Q: The target is the SH2 domain of human tyrosine-protein kinase Fyn: WYFGKLGRKDAERQLLSFGNPRGTFLIRESETTKGAYSLSIRDWDDMKGDHVKHYKIRKLDNGGYYITTRAQFETLQQLVQHYSERAAGLCCRLVVPC

The starting antibody Fv, numbered sequentially along each chain, is: VH: EVQLVESGAEVKKPGSSVKVSCMASGGNFRSSSTSWVRQAPGQGLEWMGGIFGYDLSANYAQKFQGRVTITADASTSTVYMELSSLRSEDTAVYYCARSDIPSEDEGPGDILSVWGQGTTVTVSS VL: QSALTQPASLSGSPGQSITISCSGSSSDIGRFDLVSWYQQHPGKAPKLIIYDVSKRPSGVSDRLSGSKSGTTASLTISGLQAEDEADYYCSSAASGGRFVFGGGTKLTVL

A model of the two together, with the target as the first chain:
Amino acid sequence: WYFGKLGRKDAERQLLSFGNPRGTFLIRESETTKGAYSLSIRDWDDMKGDHVKHYKIRKLDNGGYYITTRAQFETLQQLVQHYSERAAGLCCRLVVPC
Amino acid sequence: EVQLVESGAEVKKPGSSVKVSCMASGGNFRSSSTSWVRQAPGQGLEWMGGIFGYDLSANYAQKFQGRVTITADASTSTVYMELSSLRSEDTAVYYCARSDIPSEDEGPGDILSVWGQGTTVTVSS
Amino acid sequence: QSALTQPASLSGSPGQSITISCSGSSSDIGRFDLVSWYQQHPGKAPKLIIYDVSKRPSGVSDRLSGSKSGTTASLTISGLQAEDEADYYCSSAASGGRFVFGGGTKLTVL
Repeated sequence: WYFGKLGRKDAERQLLSFGNPRGTFLIRESETTKGAYSLSIRDWDDMKGDHVKHYKIRKLDNGGYYITTRAQFETLQQLVQHYSERAAGLCCRLVVPC
Repeated sequence: EVQLVESGAEVKKPGSSVKVSCMASGGNFRSSSTSWVRQAPGQGLEWMGGIFGYDLSANYAQKFQGRVTITADASTSTVYMELSSLRSEDTAVYYCARSDIPSEDEGPGDILSVWGQGTTVTVSS
Repeated sequence: QSALTQPASLSGSPGQSITISCSGSSSDIGRFDLVSWYQQHPGKAPKLIIYDVSKRPSGVSDRLSGSKSGTTASLTISGLQAEDEADYYCSSAASGGRFVFGGGTKLTVL
């Protein structure tokens, strides 16, 4: 699920490819914040149809990761596992890596 | 673009309850979160709680735990805030707010870029 | 009693720069980079002017800038104008999913 320096628009194109279900996701470097990551998730709704949501994954000074202050993780793998089990304020659960 | 329209002003007696509504036009309810923030006359902003559209889970500020209930009706894109056991100090303007920041910068739902017009609730005997 | 401390009032002359401070505990503001600032004119809803410590929403003047060091965030307004006269609130997402506001600062442009 880690795509490195993939840009936001390229992430949207890959996630919106035919055959990717709702909850298909990837993690990439943030374009807007150095040292941060972005979680990109394919979603769907009646109003927008298929679209992609992007969430900033931030770093703590002590080396952890978080999207919200309700949960922090030592590794990106732990973050992915947590949000695969529950949406917890995201647009949907992480279902399948892109 | 997202717009938030709140229900009209209310005058309530102490000990009663009030339920304020916040209807969204635009955006997607399931992928959004909504916060309630109040402001007493001459006072600052105070976060009361919020609700996530995907799973309808709510969280509340400790001060309001037990008195506030935040609910939603996804079919009408409407969020409700109910405050019970009203006191005169609950007299305030009650705002709903949510994020409408570019997708990459979407975060925990505490970036309040879109605000309702505010609902004045007056508690008097 | 606000979780974040701001000066109650500040004033400046047109053309000056001023800085509004916002301080709190490590768990309220220091640990996370999730500070926002809101401007509120009398009788109006608050308006987001800074998020993520230093980012400006579209349509917000580049005269407004934000920063954070340790447990203190700062909003700087350069080239003060009459329209900057308003109340200013800092906010932070805090540990445990809490969200907190500062007490607010009344800015007067003389």

All structures here are computed models, and the binding outcomes are predictions drawn from them.

What happens with heavy-chain F52→V and S103→T?

A: Predicted affinity is essentially unchanged, and the starting design remains the lead. In CDR-H2, F52 rests against target R70 and G89, which the smaller valine misses. In CDR-H3, S103 only grazes target H54 and Y55, and threonine makes no stable contact. These contacts appear dispensable.

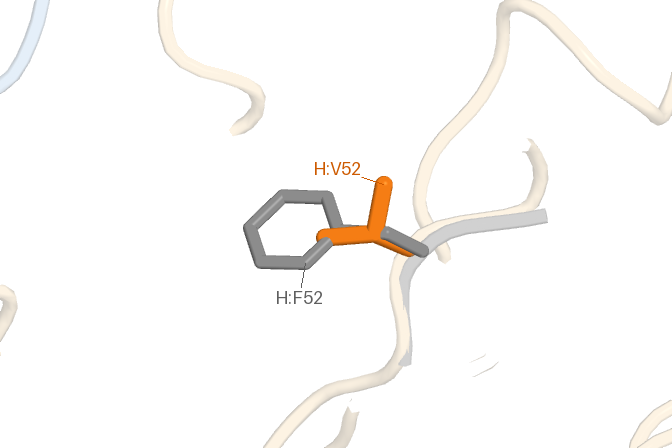
Heavy-chain F52→V, with the old side chain gray and the new one orange; target residues, blue in these close-ups, are too distant to appear. Each close-up shows one of several predicted models, with close polar atoms joined by dashes; the discussion ignores those that don't recur across predictions.

Q: What about heavy-chain R30→A with S103→D?

A: Predicted affinity is higher, making this the current lead. Alanine removes a CDR-H1 positive charge from beside target R22, while D103 brings a negative one near target R8. Heavy-chain D105 trades its salt bridge to target K56 for contacts with S38, H54 and Y55. Both substitutions plausibly suit a basic surface, though neither is isolated.

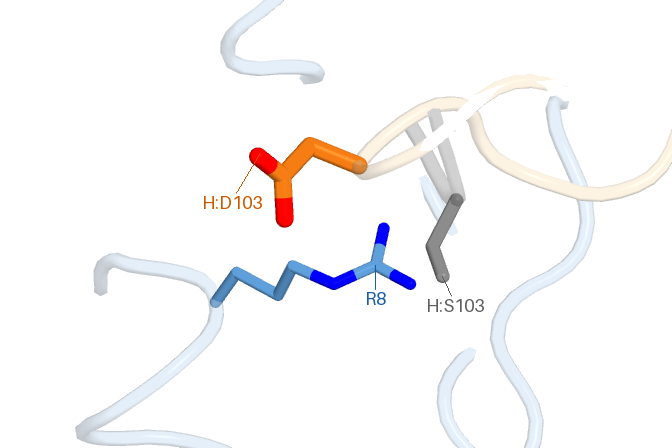
Heavy-chain S103→D, shown with target R8.

Q: And light-chain D33→E with R98→Q?

A: The mutant has lower predicted affinity and is dropped. E33, in CDR-L1, hydrogen-bonds through its backbone to target Y66 but puts its charge near target D61. Q98 loses arginine's faint contact with target T69, and the backbone hydrogen bonds from light-chain A94, G96 and G97 to T69 disappear. Loosening that CDR-L3 anchor may be the cost.

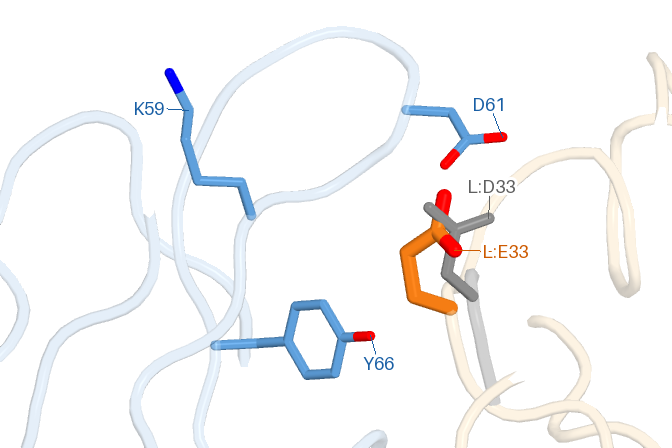
Light-chain D33→E among target K59, D61 and Y66.

Q: How do heavy-chain E106→S and light-chain L34→V fare?

A: Predicted affinity stays about level, so the lead stands. Serine gives up E106's salt bridge to target K53 and backbone bonds to H54 and K56, while valine loses leucine's contact with target R58. The binder shifts, and new contacts, including heavy-chain I101 against target Y55, may compensate.

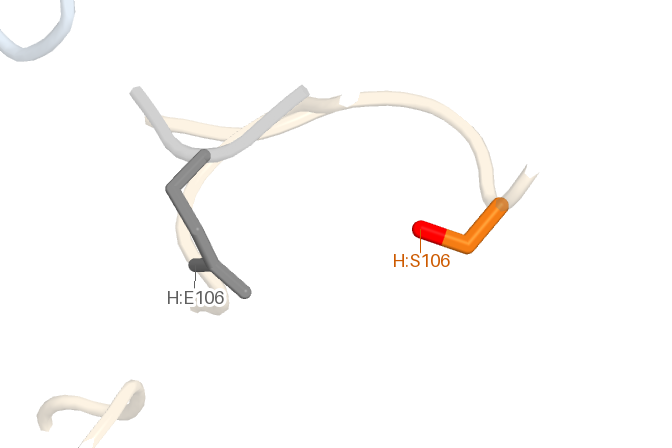
Heavy-chain E106→S, with no target residue near enough to draw.

Q: What do heavy-chain I111→T and S113→D do?

A: They give higher predicted affinity and are carried forward. Neither CDR-H3 position holds a steady target contact before or after, so the effect is probably indirect. The binder repositions, setting heavy-chain I101 against target Y55 and T68 and heavy-chain S31 against target G89, while heavy-chain D105 leaves target S38, H54 and Y55.

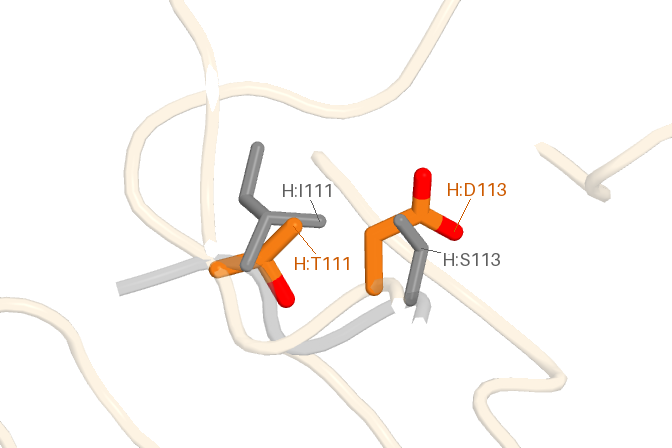
Heavy-chain I111→T and S113→D, with no target residue within drawing range.

Q: What of heavy-chain D103→T with light-chain F32→N?

A: Predicted affinity is lower, and both are discarded. Threonine touches target Y55 but cannot keep D103's salt bridge to target R8. The F32 ring, in CDR-L1, lies against target L60, Y66, T69 and Q72, whereas small, polar asparagine holds none of them. Either loss could be responsible.

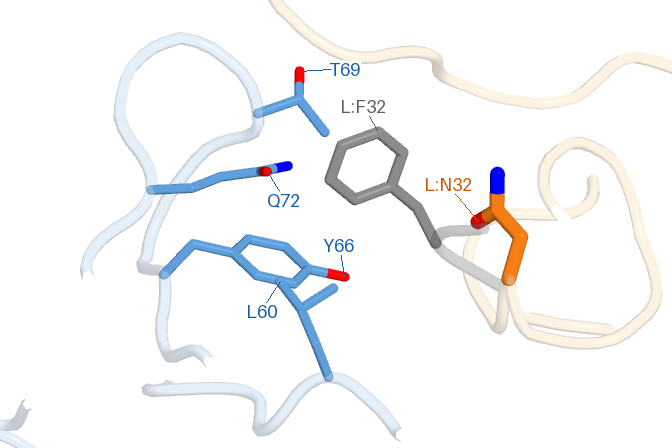
Light-chain F32→N, shown with target L60, Y66, T69 and Q72.

Q: Suppose heavy-chain Y54→P is paired with light-chain F32→Y?

A: Predicted affinity is far lower; the lead stays. Y54 covers the target loop at R86, A87 and A88, whereas proline meets only A88 and G89. Y32 keeps most of phenylalanine's packing and hydrogen-bonds to target Q72. Heavy-chain links to target R70, R8 and T32 vanish. Proline may distort CDR-H2, but the added hydroxyl cannot be cleared of blame.

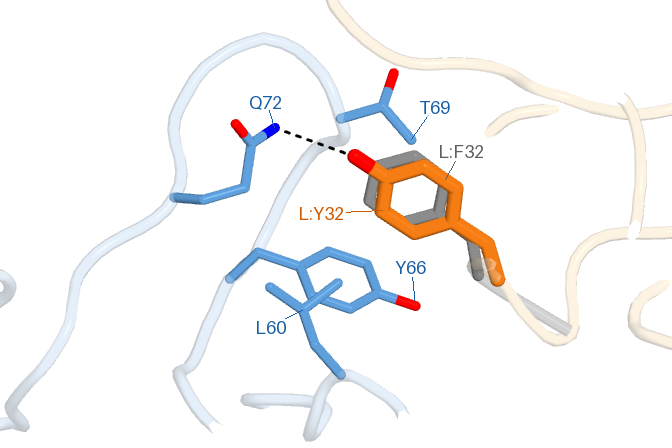
Light-chain F32→Y beside target L60, Y66, T69 and Q72.

Q: How about heavy-chain S31→Y and light-chain G97→Q?

A: This pair is left behind, with lower predicted affinity. Tyrosine swaps serine's contact with target G89 for L90 and C91, and Q97 adds a hydrogen bond to target R70. Heavy-chain D110, however, loses its hydrogen bond to target T69. The larger side chains may disturb the surrounding fit.

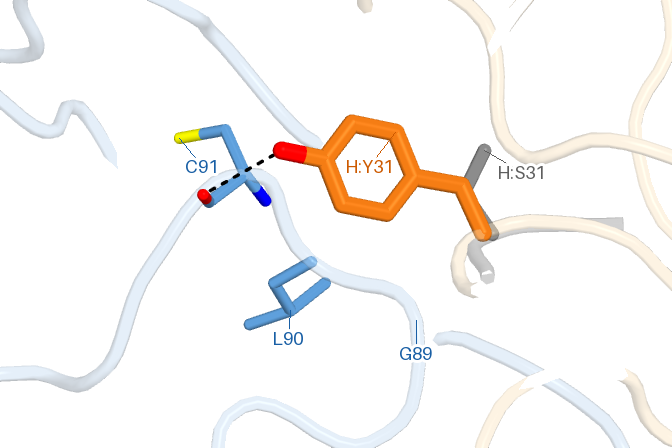
Heavy-chain S31→Y near target G89, L90 and C91.

Q: What comes of heavy-chain P108→K with light-chain F99→Y?

A: Higher predicted affinity makes this the current lead. P108 has no stable contact, but K108's backbone hydrogen-bonds to target R58; position 99 stays out of contact. Heavy-chain P102 now pairs backbones with target K56, and heavy-chain I101 reaches target I67 and L90, although heavy-chain D103 loses target R8. Removing proline may let CDR-H3 settle along the target strand, though Y99 could contribute.

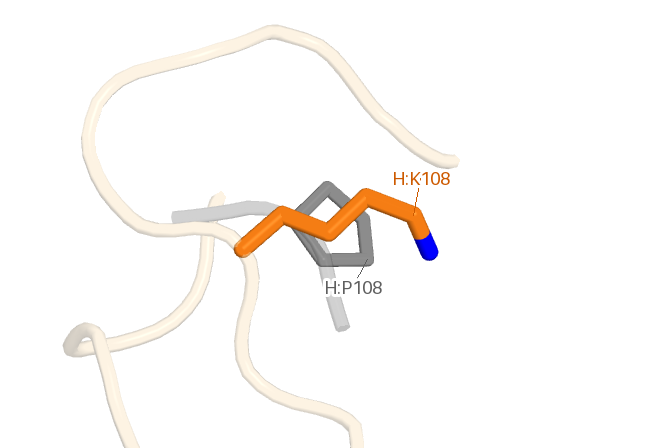
Heavy-chain P108→K, with no target residue drawn.

Q: And heavy-chain S31→F with P102→S?

A: Predicted affinity is much lower, so neither is kept. F31 moves from target G89 to L90 and C91, as tyrosine did. S102 loses proline's backbone bond to target K56 and its contact with I67, and heavy-chain I101 leaves target I67, G89 and L90. Either bulk at 31 or a looser CDR-H3 could unseat that hydrophobic contact.

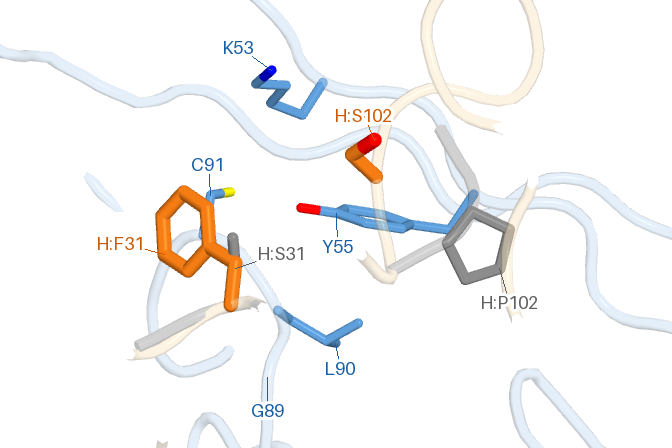
Heavy-chain P102→S and S31→F, with target K53, Y55, G89, L90 and C91.

Q: What happens with heavy-chain F52→Y and light-chain G96→P?

A: Little changes in predicted affinity, and the lead holds. Tyrosine retains target R70 but loses A88 and G89. Proline, lacking an amide hydrogen, touches target T69 without glycine's backbone bond. A new salt bridge from heavy-chain D55 to target R70 may offset the losses.

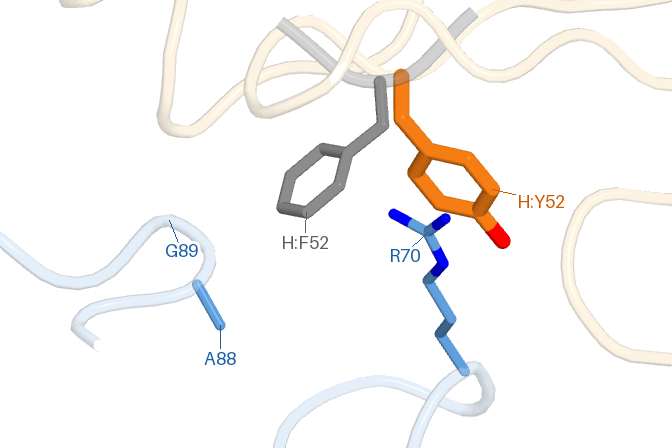
Heavy-chain F52→Y beside target R70, A88 and G89.

Q: What about heavy-chain S99→V with D103→S?

A: Predicted affinity comes out lower, and the mutant is set aside. Position 99 has no steady contact either way. S103 gains a backbone bond to target H54 but forfeits aspartate's salt bridge to target K53. Heavy-chain P102 loses target K56, and heavy-chain I101 loses target I67 and L90, suggesting that the loop rearranges unfavorably.

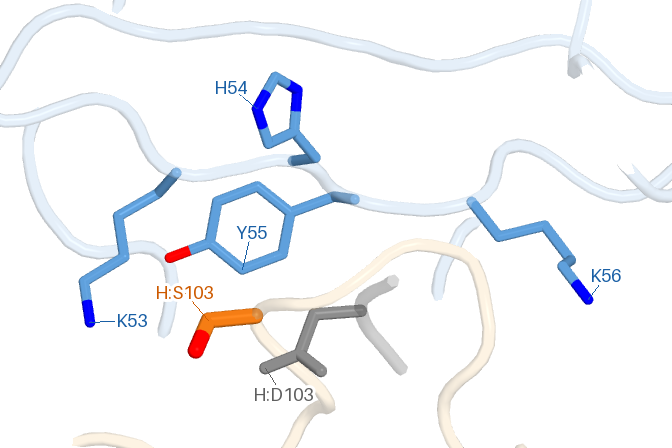
Heavy-chain D103→S along target K53, H54, Y55 and K56.

Q: How do heavy-chain P102→A and light-chain R31→S compare?

A: Predicted affinity is similar, leaving the lead in place. Alanine loses target I67 but preserves the backbone bond to K56, so proline itself seems unnecessary. Light-chain S31 drops arginine's hydrogen bond to target Q72, apparently at little cost.

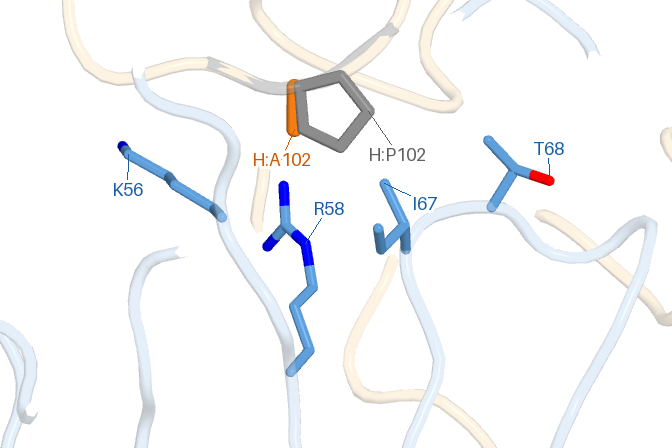
Heavy-chain P102→A, shown with target K56, R58, I67 and T68.

Q: And heavy-chain I101→L with light-chain D33→E?

A: There is no real change in predicted affinity, or in the lead. Leucine misses target I67 but still nestles among Y55, T68, G89 and L90. E33, like aspartate, sits near target D61. Its tolerance here hints that light-chain R98→Q caused the earlier decline, though the background differs.

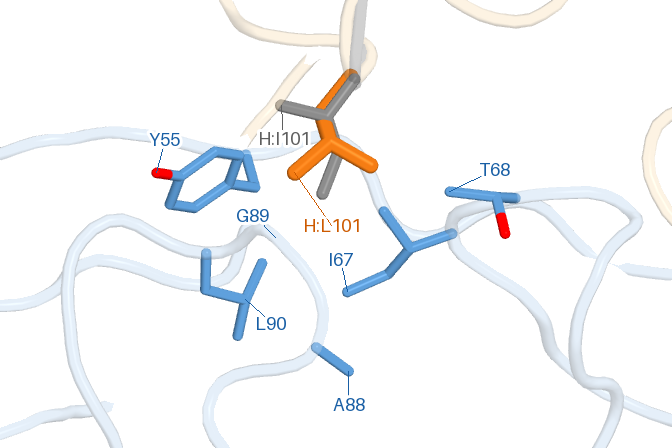
Heavy-chain I101→L among target Y55, I67, T68, A88, G89 and L90.

Q: What do heavy-chain I101→N and light-chain G97→D give?

A: They give lower predicted affinity and are not adopted. Asparagine merely brushes target G89, abandoning isoleucine's largely hydrophobic patch, and the heavy-chain backbone bonds to target K56 and R58 go too. D97 gains a salt bridge to target R70, which seems insufficient compensation.

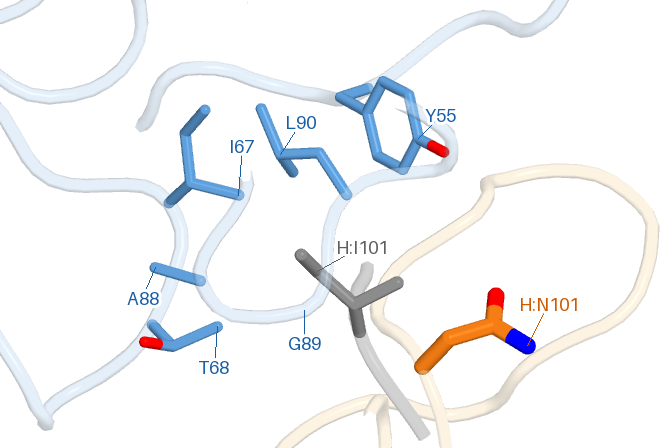
Heavy-chain I101→N, shown with target Y55, I67, T68, A88, G89 and L90.

Q: Which design is best overall?

A: The one carrying heavy-chain R30→A, S103→D, P108→K, I111→T and S113→D, plus light-chain F99→Y. Its predicted affinity is far higher than the starting design's, and its interface is modeled with confidence.

Its sequence is: VH: EVQLVESGAEVKKPGSSVKVSCMASGGNFASSSTSWVRQAPGQGLEWMGGIFGYDLSANYAQKFQGRVTITADASTSTVYMELSSLRSEDTAVYYCARSDIPDEDEGKGDTLDVWGQGTTVTVSS VL: QSALTQPASLSGSPGQSITISCSGSSSDIGRFDLVSWYQQHPGKAPKLIIYDVSKRPSGVSDRLSGSKSGTTASLTISGLQAEDEADYYCSSAASGGRYVFGGGTKLTVL

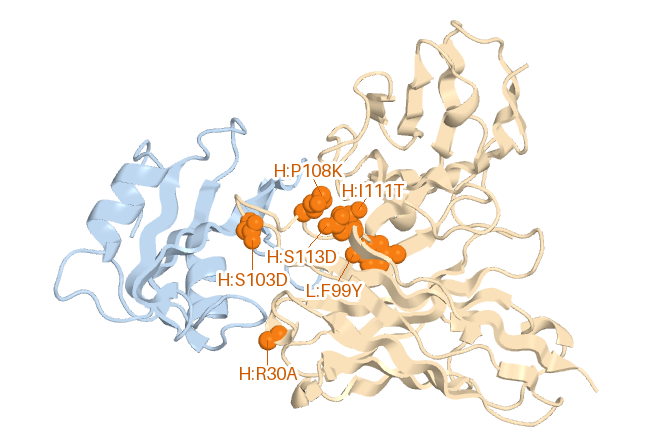
The final complex, with the target pale blue, the binder pale orange and the substituted side chains as orange spheres.

Q: What does this target want from a binder?

A: The predictions favor an acidic CDR-H3 tip, with heavy-chain D103, E104 and D105 meeting target K53, R28 and R8. They favor isoleucine or leucine at heavy-chain 101, against target Y55 and L90, and a loop whose backbone can bond to target K56. Light-chain F32 covers target L60 and Y66, the CDR-L3 backbone holds target T69, and heavy-chain Y54 covers target A87 and A88. Heavy-chain 52 appears forgiving.

Since the substitutions come in pairs, the cautions are tentative. The predictions argue against aromatic bulk at heavy-chain 31, proline at heavy-chain 54, a polar residue at heavy-chain 101, losing the charge at heavy-chain 103, and replacing light-chain F32 or G97.